A nanobody against a bacterial single-stranded DNA-binding protein

The surface covered by this binder is a patch of beta strands, flanked by helix and loops, on a single-stranded DNA-binding protein from Gammaproteobacteria. It mixes nonpolar side chains with charged and polar ones.

Target: MSRGMNEVRIVGNVGNDPEIKTLDGGQKLVNFSVATSDSWLDKETNERKEVTEWHRITLFGKSAEIAEKYVKKGTLVLIEGQLKTRKYNDNGTERYALGISVPPQGFQILSGGRKAEQSEPPQQS

Starting nanobody: QVQLVESGGGVVQTGDSLMLSCTVSGHTSSIVWNGWFRQTPRKQREFVAAIGSRHDITIYGNSVKGRFTVSRDNAKNMVYLRMNSLKPEDTAVYFCAVRLTRFYLVEDPEQYNYWGQGTQVTVSS

Computed backbone of the complex, before any changes:
Amino acid sequence: MSRGMNEVRIVGNVGNDPEIKTLDGGQKLVNFSVATSDSWLDKETNERKEVTEWHRITLFGKSAEIAEKYVKKGTLVLIEGQLKTRKYNDNGTERYALGISVPPQGFQILSGGRKAEQSEPPQQS
Amino acid sequence: QVQLVESGGGVVQTGDSLMLSCTVSGHTSSIVWNGWFRQTPRKQREFVAAIGSRHDITIYGNSVKGRFTVSRDNAKNMVYLRMNSLKPEDTAVYFCAVRLTRFYLVEDPEQYNYWGQGTQVTVSS
């Protein structure tokens, strides 16, 4: 039985260099934000309007390793994942944050990242 | 596993337009990106454009942005490169290529798994 659908696809620019965290148990994750923008003409005011939406991205595993090495502020990325609300405690108050949880196949660097670090030419045979 | 055949190359004058085609056959279900590259005798292979296999997100090299358009026709298994406002500097052998991996930069030729034989484009003054 289907239990509904939760899918997000965005293309946008990274707003900050990736933040790396290591959790208890050694799991590594990477966080960064991605901007998308819409623009339109508001007929009531005859003004051009623009809205920028910031999306919180969390990567794990191989995707996190790749992002740590190659993603920087401004990098264009494709994100395919799921909306995920998490609870956290802020000075005794429960808060909620919306993010996108990204499976291994849902992360791609499109342009503007660091190039693959090239090793020096092989010096051993 | 994947075969690529370019066509549509030729000799044109500065300012002309030309459309290249790439026929993609074989085990195409694993393709993540379809790319176009070009090479002159004196230079490394240069990234021109790419289009995603599951979506129509496109990426362009800086030297062709605004002049070239990459597109795809899934029904015909064809990838196209429309080249407008051609310059003598666009003279090169043009290759289509496919990559099967999601990581690293889309513009990195070393990440592309299968390549066509190339088609010559010559732009006269």

Structures and outcomes alike come from calculation, and none has been measured. Numbering is sequential along each chain, with no antibody scheme. Mutated residues belong to the binder, and the partners they touch belong to the target. Each mutant is built on and compared with the template, the best design so far.

The starting template cannot be placed reliably, so its contacts are unknown. What does Arg54Tyr/Ile57Lys/Arg102Gln, spanning the binding loops CDR2 and CDR3, do?

Prediction: It binds more weakly in the calculation. Its placement is also uncertain, so contacts offer no explanation.

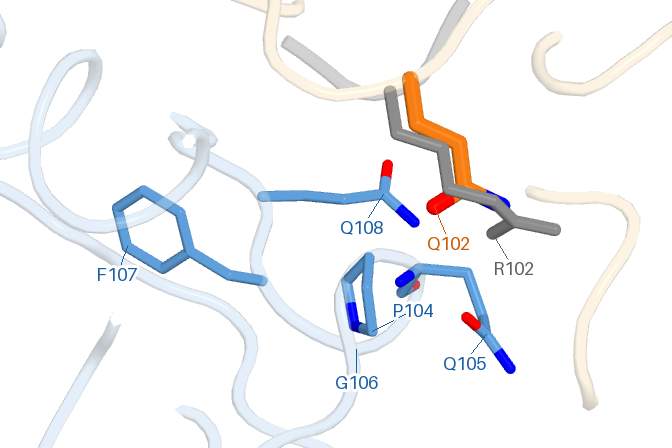
Arg102Gln near target Pro104, Gln105 and Phe107, with the old side chain gray, the new one orange and the target's residues blue. Only one of the repeated predictions is pictured each time, with dashes for its possible hydrogen bonds; the discussion ignores those that don't recur across predictions.

Ile57Leu/Val106Phe exchanges nonpolar residues in the same loops, again without known partners. How does it fare?

Prediction: It comes out behind, still lacking a dependable binding mode that could explain why.

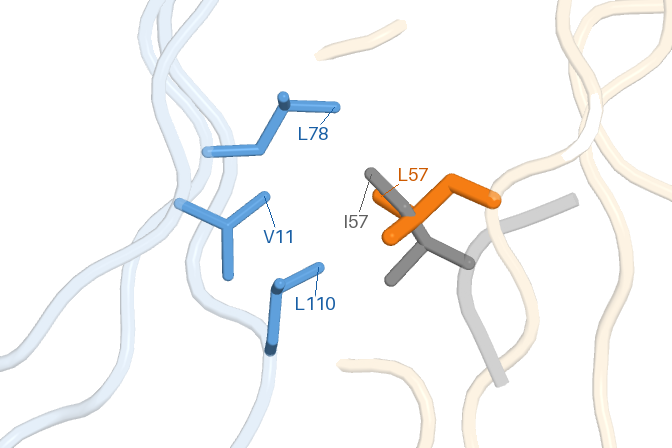
Ile57Leu near target Val11, Leu78 and Leu110.

Trp33Ser/His55Tyr/Leu105Ala changes one residue in each of CDR1, CDR2 and CDR3, none with established contacts. What follows?

Prediction: A large predicted gain makes this the template, now with a defined interface. Tyr55 lies against Arg9, Leu78 and Glu80 and hydrogen-bonds to Glu80. Ala105 fits against Ser111 and Gly112, while Ser33 has no lasting partner. Tyrosine's reach and alanine's compactness plausibly help, but the three effects cannot be separated.

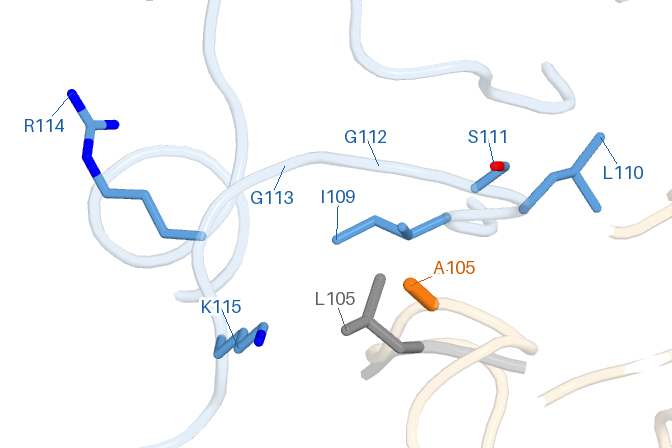
Leu105Ala beside target Ser111 and Gly112.

In CDR3, Arg99 hydrogen-bonds to the Ile109 backbone, Phe103 rests on Lys62, Ile66 and Phe107, and Val106 touches Leu110 and pairs with its backbone. What about Arg99Phe/Phe103Met/Val106Leu?

Prediction: It is strongly disfavored by the calculation. Leu106 preserves its contacts, but Phe99 has none and Met103 keeps only Ile66. Binder Ile57 also leaves Leu110, and binder Arg102 loses a hydrogen bond to target Pro104. Methionine may fill the ring's place poorly.

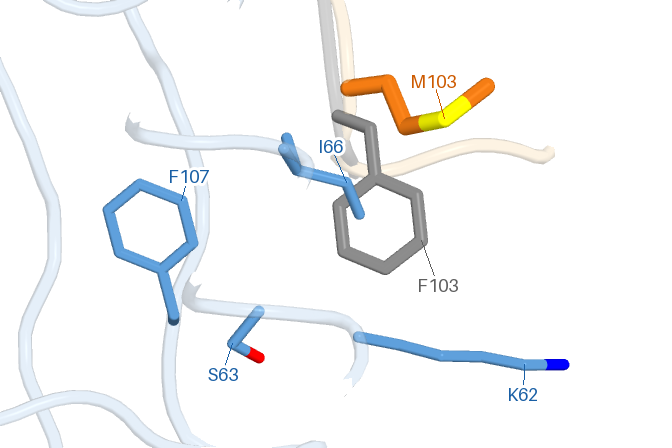
Phe103Met with target Lys62, Ile66 and Phe107.

Consider Tyr104Gly/Ala105Lys/Asp108Gln in CDR3. Tyr104 contacts Tyr70 and Ala116, Ala105 meets Ser111 and Gly112, and Asp108 grazes Ala116. What changes?

Prediction: It comes out far behind. Gly104 only brushes Ile109, Lys105 keeps just Ser111, and Gln108 has no stable contact. Binder Ile59 and Phe103 lose target Ser111 and Lys62, respectively. Removing the ring and adding a long side chain next door probably loosens the loop's fit.

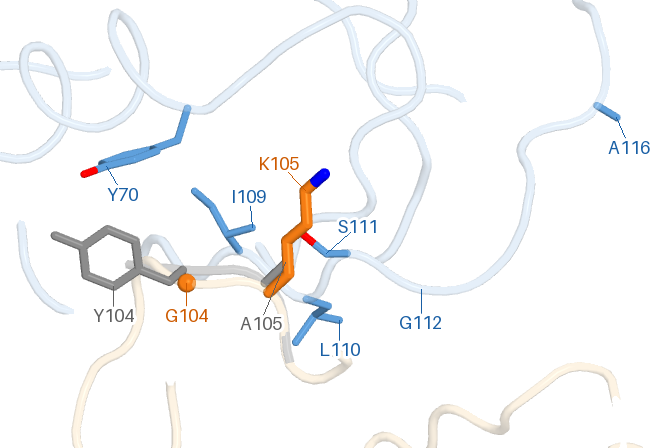
Ala105Lys and Tyr104Gly near target Tyr70, Ser111 and Gly112.

Tyr55 touches Arg9, Leu78 and Glu80, Arg99 bonds to Ile109, and Ala105 adjoins Ser111 and Gly112. How does Tyr55His/Arg99Lys/Ala105Ile compare?

Prediction: It is predicted to bind far more weakly and has no reliable placement. Histidine may fall short of Glu80, or isoleucine may crowd the target backbone.

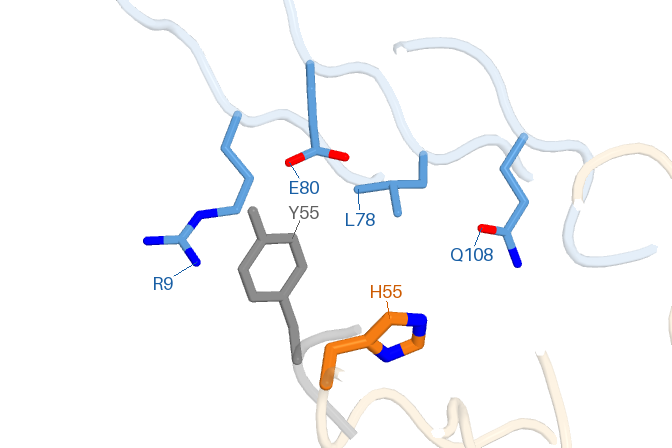
Tyr55His, laid onto the template's pose, near target Arg9, Leu78 and Glu80.

Tyr55Ala/Ile59Val/Glu107Asp shortens three side chains. Besides Tyr55 at Glu80, it involves Ile59, which covers Leu76, Leu110 and Ser111, and Glu107, which hydrogen-bonds to Ser111 and the Gly112 backbone. What is the effect?

Prediction: A large predicted loss, with no trustworthy binding mode. The shorter residues may fail to reach their partners.

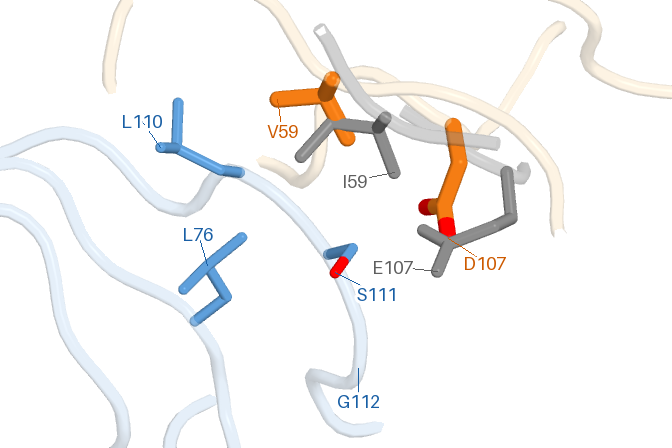
Glu107Asp and Ile59Val near target Leu76, Leu110, Ser111 and Gly112.

Arg99Leu/Phe103Tyr/Val106Pro alters the residues that meet Ile109, the Lys62/Ile66/Phe107 cluster and Leu110, respectively. Where does it land?

Prediction: About level, so the template stays. Tyr103 keeps all three partners. Leu99 makes no steady contact, and Pro106, lacking an amide hydrogen, loses the backbone bond but still touches Leu110. Both hydrogen bonds appear dispensable here, which casts suspicion on Met103 in the earlier mutant.

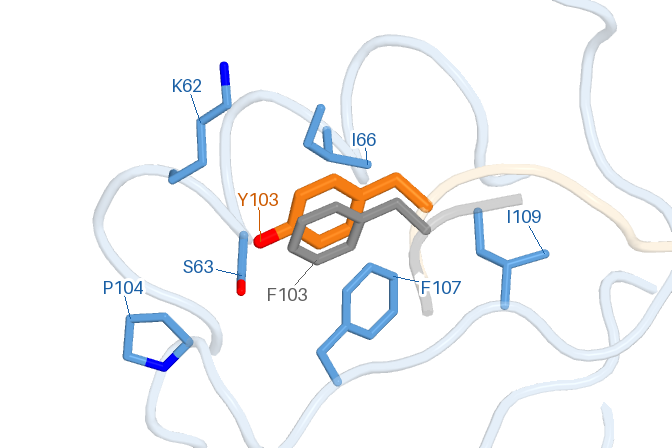
Phe103Tyr with target Lys62, Ile66 and Phe107.

What happens with Tyr55His/Tyr104Asn/Glu107Asp, whose original residues engage Glu80, Tyr70 and Ser111, respectively?

Prediction: The mutations are predicted to diminish binding sharply, and the placement becomes uncertain. Less ring surface and shorter polar reach could both contribute.

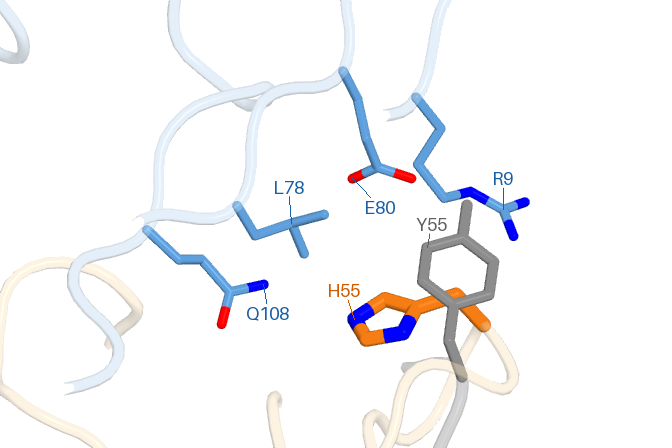
Tyr55His near target Arg9, Leu78 and Glu80.

Ile57 sits on Val11, Leu78 and Leu110, Tyr104 on Tyr70, and Glu107 bonds to Ser111 and Gly112. How does Ile57Phe/Tyr104Thr/Glu107Arg do?

Prediction: It falls far behind in the prediction, without a credible orientation. Phenylalanine may be too bulky, threonine lacks the ring, and arginine cannot accept hydrogen bonds as glutamate does.

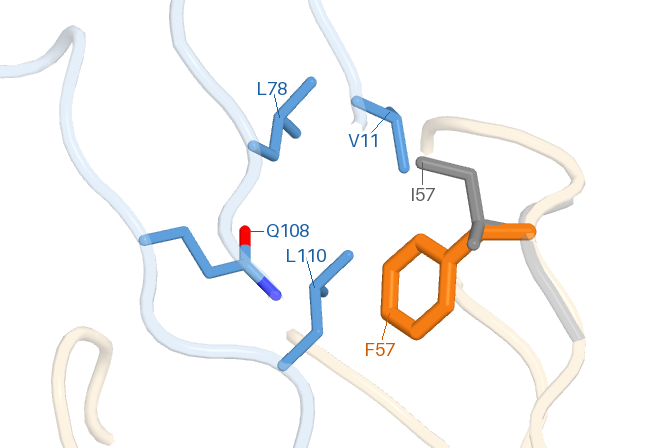
Ile57Phe, laid onto the template's pose, near target Val11, Leu78 and Leu110.

Arg102 hydrogen-bonds to the backbone of Pro104 and Phe107, lies along Gln105 and Gln108, and pairs backbones with Ile109. Tyr104 touches Tyr70, and Ala105 touches Gly112. What does Arg102Tyr/Tyr104Thr/Ala105Trp yield?

Prediction: The calculation heavily disfavors it and settles on no clear binding mode. Tyrosine cannot match arginine's several hydrogen-bond donors, and tryptophan may not fit, though neither is tested alone.

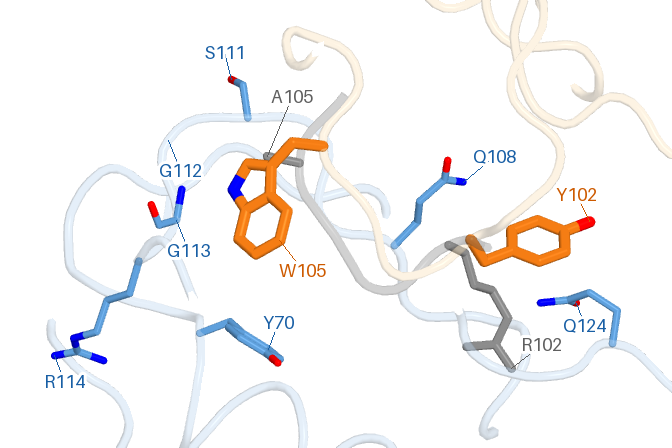
Arg102Tyr and Ala105Trp near target Gln108, Ser111 and Gly112.

Arg99Thr/Arg102Tyr replaces two arginines that bond to target backbone, the first at Ile109 and the second at Pro104, Phe107 and Ile109. What results?

Prediction: Much weaker predicted binding, with an uncertain placement. Since position 99 accepted leucine earlier, losing Arg102 is the likelier cause.

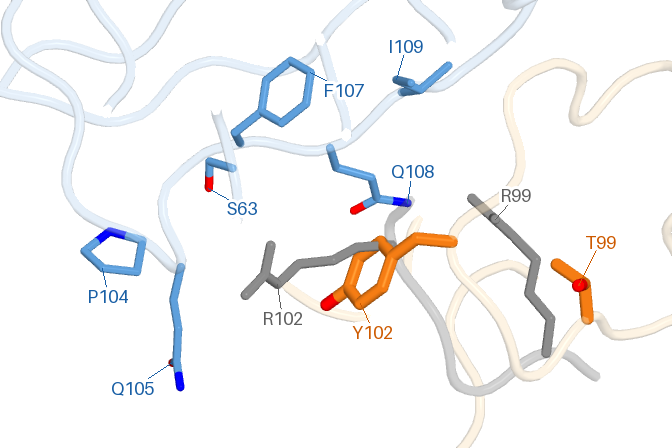
Arg102Tyr and Arg99Thr near target Pro104, Phe107 and Ile109.

How about Arg102Ala/Phe103Leu, at the neighbors that contact the Pro104 loop and the Lys62/Ile66/Phe107 cluster?

Prediction: Another large predicted loss, and the complex is no longer well defined. The pair gives up both side-chain hydrogen bonds and a broad ring, and either could matter.

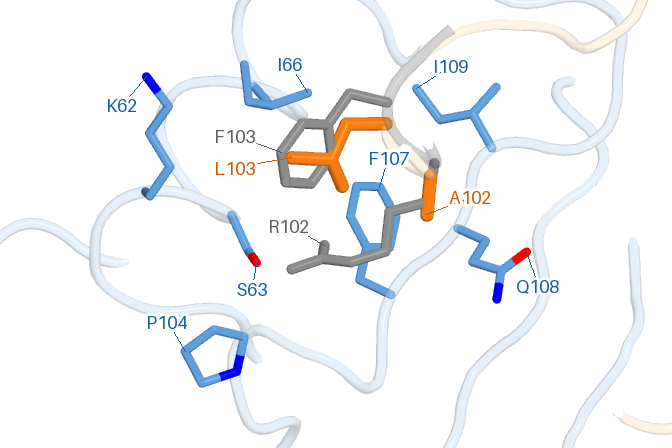
Arg102Ala and Phe103Leu near target Lys62, Ile66, Pro104 and Phe107.

Ile59 covers Leu76, Leu110 and Ser111, while Glu107 bonds to Ser111 and Gly112. What does Ile59His/Glu107His do?

Prediction: It comes out well behind, with no dependable placement. Histidine is probably too polar for the leucines, or a poor substitute for the carboxylate.

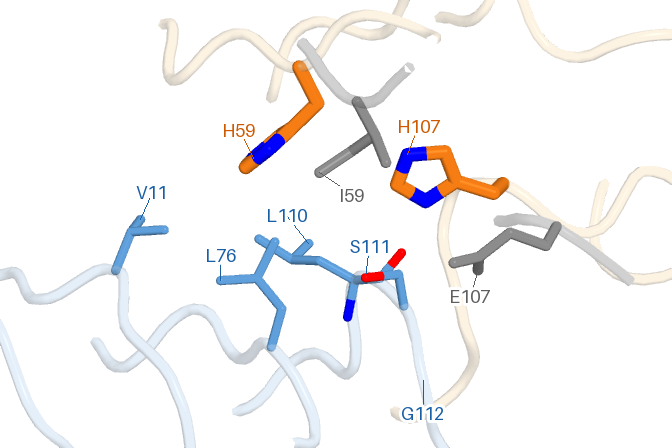
Glu107His and Ile59His near target Leu76, Leu110, Ser111 and Gly112.

Gly52 in CDR2 has no steady partner, and Gln111 in CDR3 skims Ala116. How does Gly52Thr/Gln111Arg compare?

Prediction: It is predicted to bind more tightly and becomes the template. Thr52 lightly touches Gln108 and Leu110, and Arg111 brushes Ala116 and Glu117. Binder Ile59 leaves target Ser111, and Arg99 loses its bond to Ile109. A filled gap or attraction to Glu117 might help, but such faint contacts explain little.

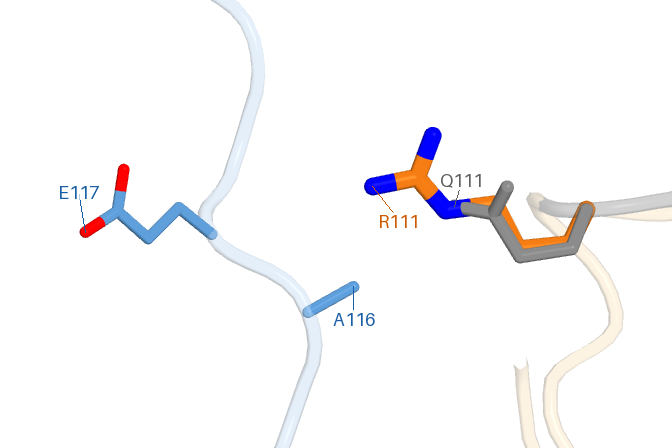
Gln111Arg near target Ala116 and Glu117.

Tyr104 still meets Tyr70 and Ala116, and Glu107 still bonds to Ser111 and Gly112. What comes of Tyr104Phe/Glu107Tyr?

Prediction: It is strongly disfavored by the calculation, and the binder shifts. Phe104 keeps only Tyr70. Tyr107 retains the Gly112 bond but touches Ser111 without hydrogen bonding, while binder Phe103 picks up contact with target Phe107. The missing carboxylate or hydroxyl may be responsible.

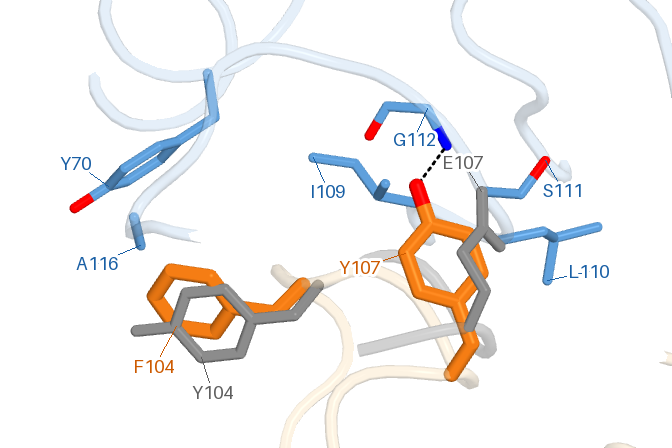
Glu107Tyr and Tyr104Phe near target Tyr70, Ser111 and Gly112.

Neither Asp56 in CDR2 nor Thr101 in CDR3 has a stable target contact. What is the effect of Asp56Ser/Thr101Asn?

Prediction: Essentially no change, and the template stays. Both new residues remain without partners, which fits the result, although binder Phe103 gains contact with target Phe107.

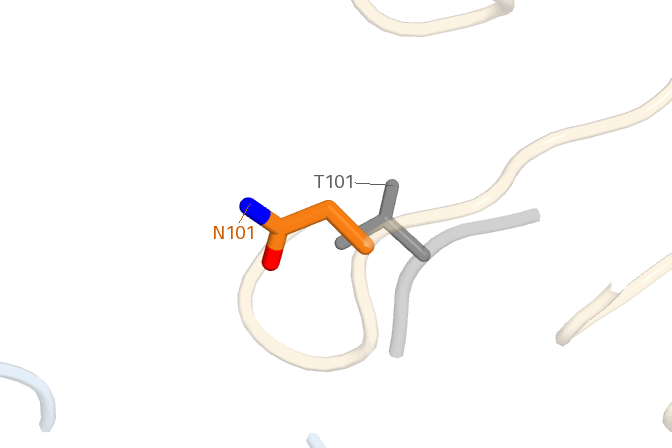
Thr101Asn, with no target residue close enough to be drawn.

Asp56Ser/Arg99Lys/Thr101Asn adds a mutation at Arg99, which also lacks a steady partner in this template. How does it fare?

Prediction: It is favored by the calculation and carried forward. None of the three holds a target contact, and binder Phe103 again meets target Phe107. Only Arg99Lys distinguishes it from the previous mutant, so lysine earns the credit in this background, for reasons the contacts do not reveal.

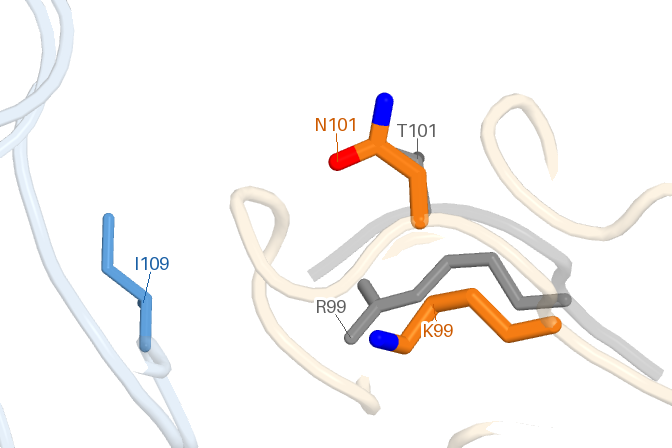
Thr101Asn and Arg99Lys, with target Ile109.

The best design is therefore Trp33Ser/Gly52Thr/His55Tyr/Asp56Ser/Arg99Lys/Thr101Asn/Leu105Ala/Gln111Arg, far ahead of the start in the prediction and with a confidently modelled interface.

Final nanobody: QVQLVESGGGVVQTGDSLMLSCTVSGHTSSIVSNGWFRQTPRKQREFVAAITSRYSITIYGNSVKGRFTVSRDNAKNMVYLRMNSLKPEDTAVYFCAVKLNRFYAVEDPERYNYWGQGTQVTVSS

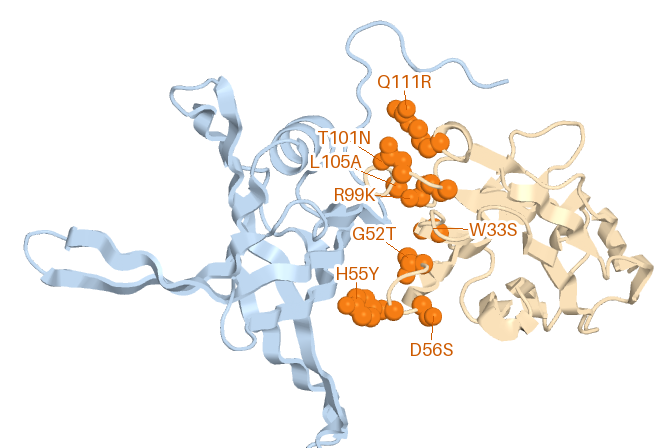
The final complex, with the target pale blue, the binder pale orange and side chains that differ from the start as orange spheres.

Across the target's strands, the predictions favor a CDR2 with Tyr55 hydrogen-bonding to target Glu80, Arg54 forming a salt bridge to the same residue, and Ile57 and Ile59 covering the nonpolar patch of target Val11, Leu76, Leu78 and Leu110.

In CDR3 they favor Arg102 for bonding to the target backbone at Pro104 and Phe107, phenylalanine or tyrosine at 103 against target Lys62 and Ile66, and Tyr104 against target Tyr70. A small Ala105 and the carboxylate of Glu107 suit target Ser111, while Val106 pairs with target Leu110, though proline seems tolerated there. Thr52, Arg111 and Lys99 accompany further predicted gains with little or no direct contact.

The predictions argue against removing the rings at binder positions 55, 103 and 104, enlarging Ala105, or replacing Arg102 or Glu107. Because mutations came in groups, these preferences remain inferences.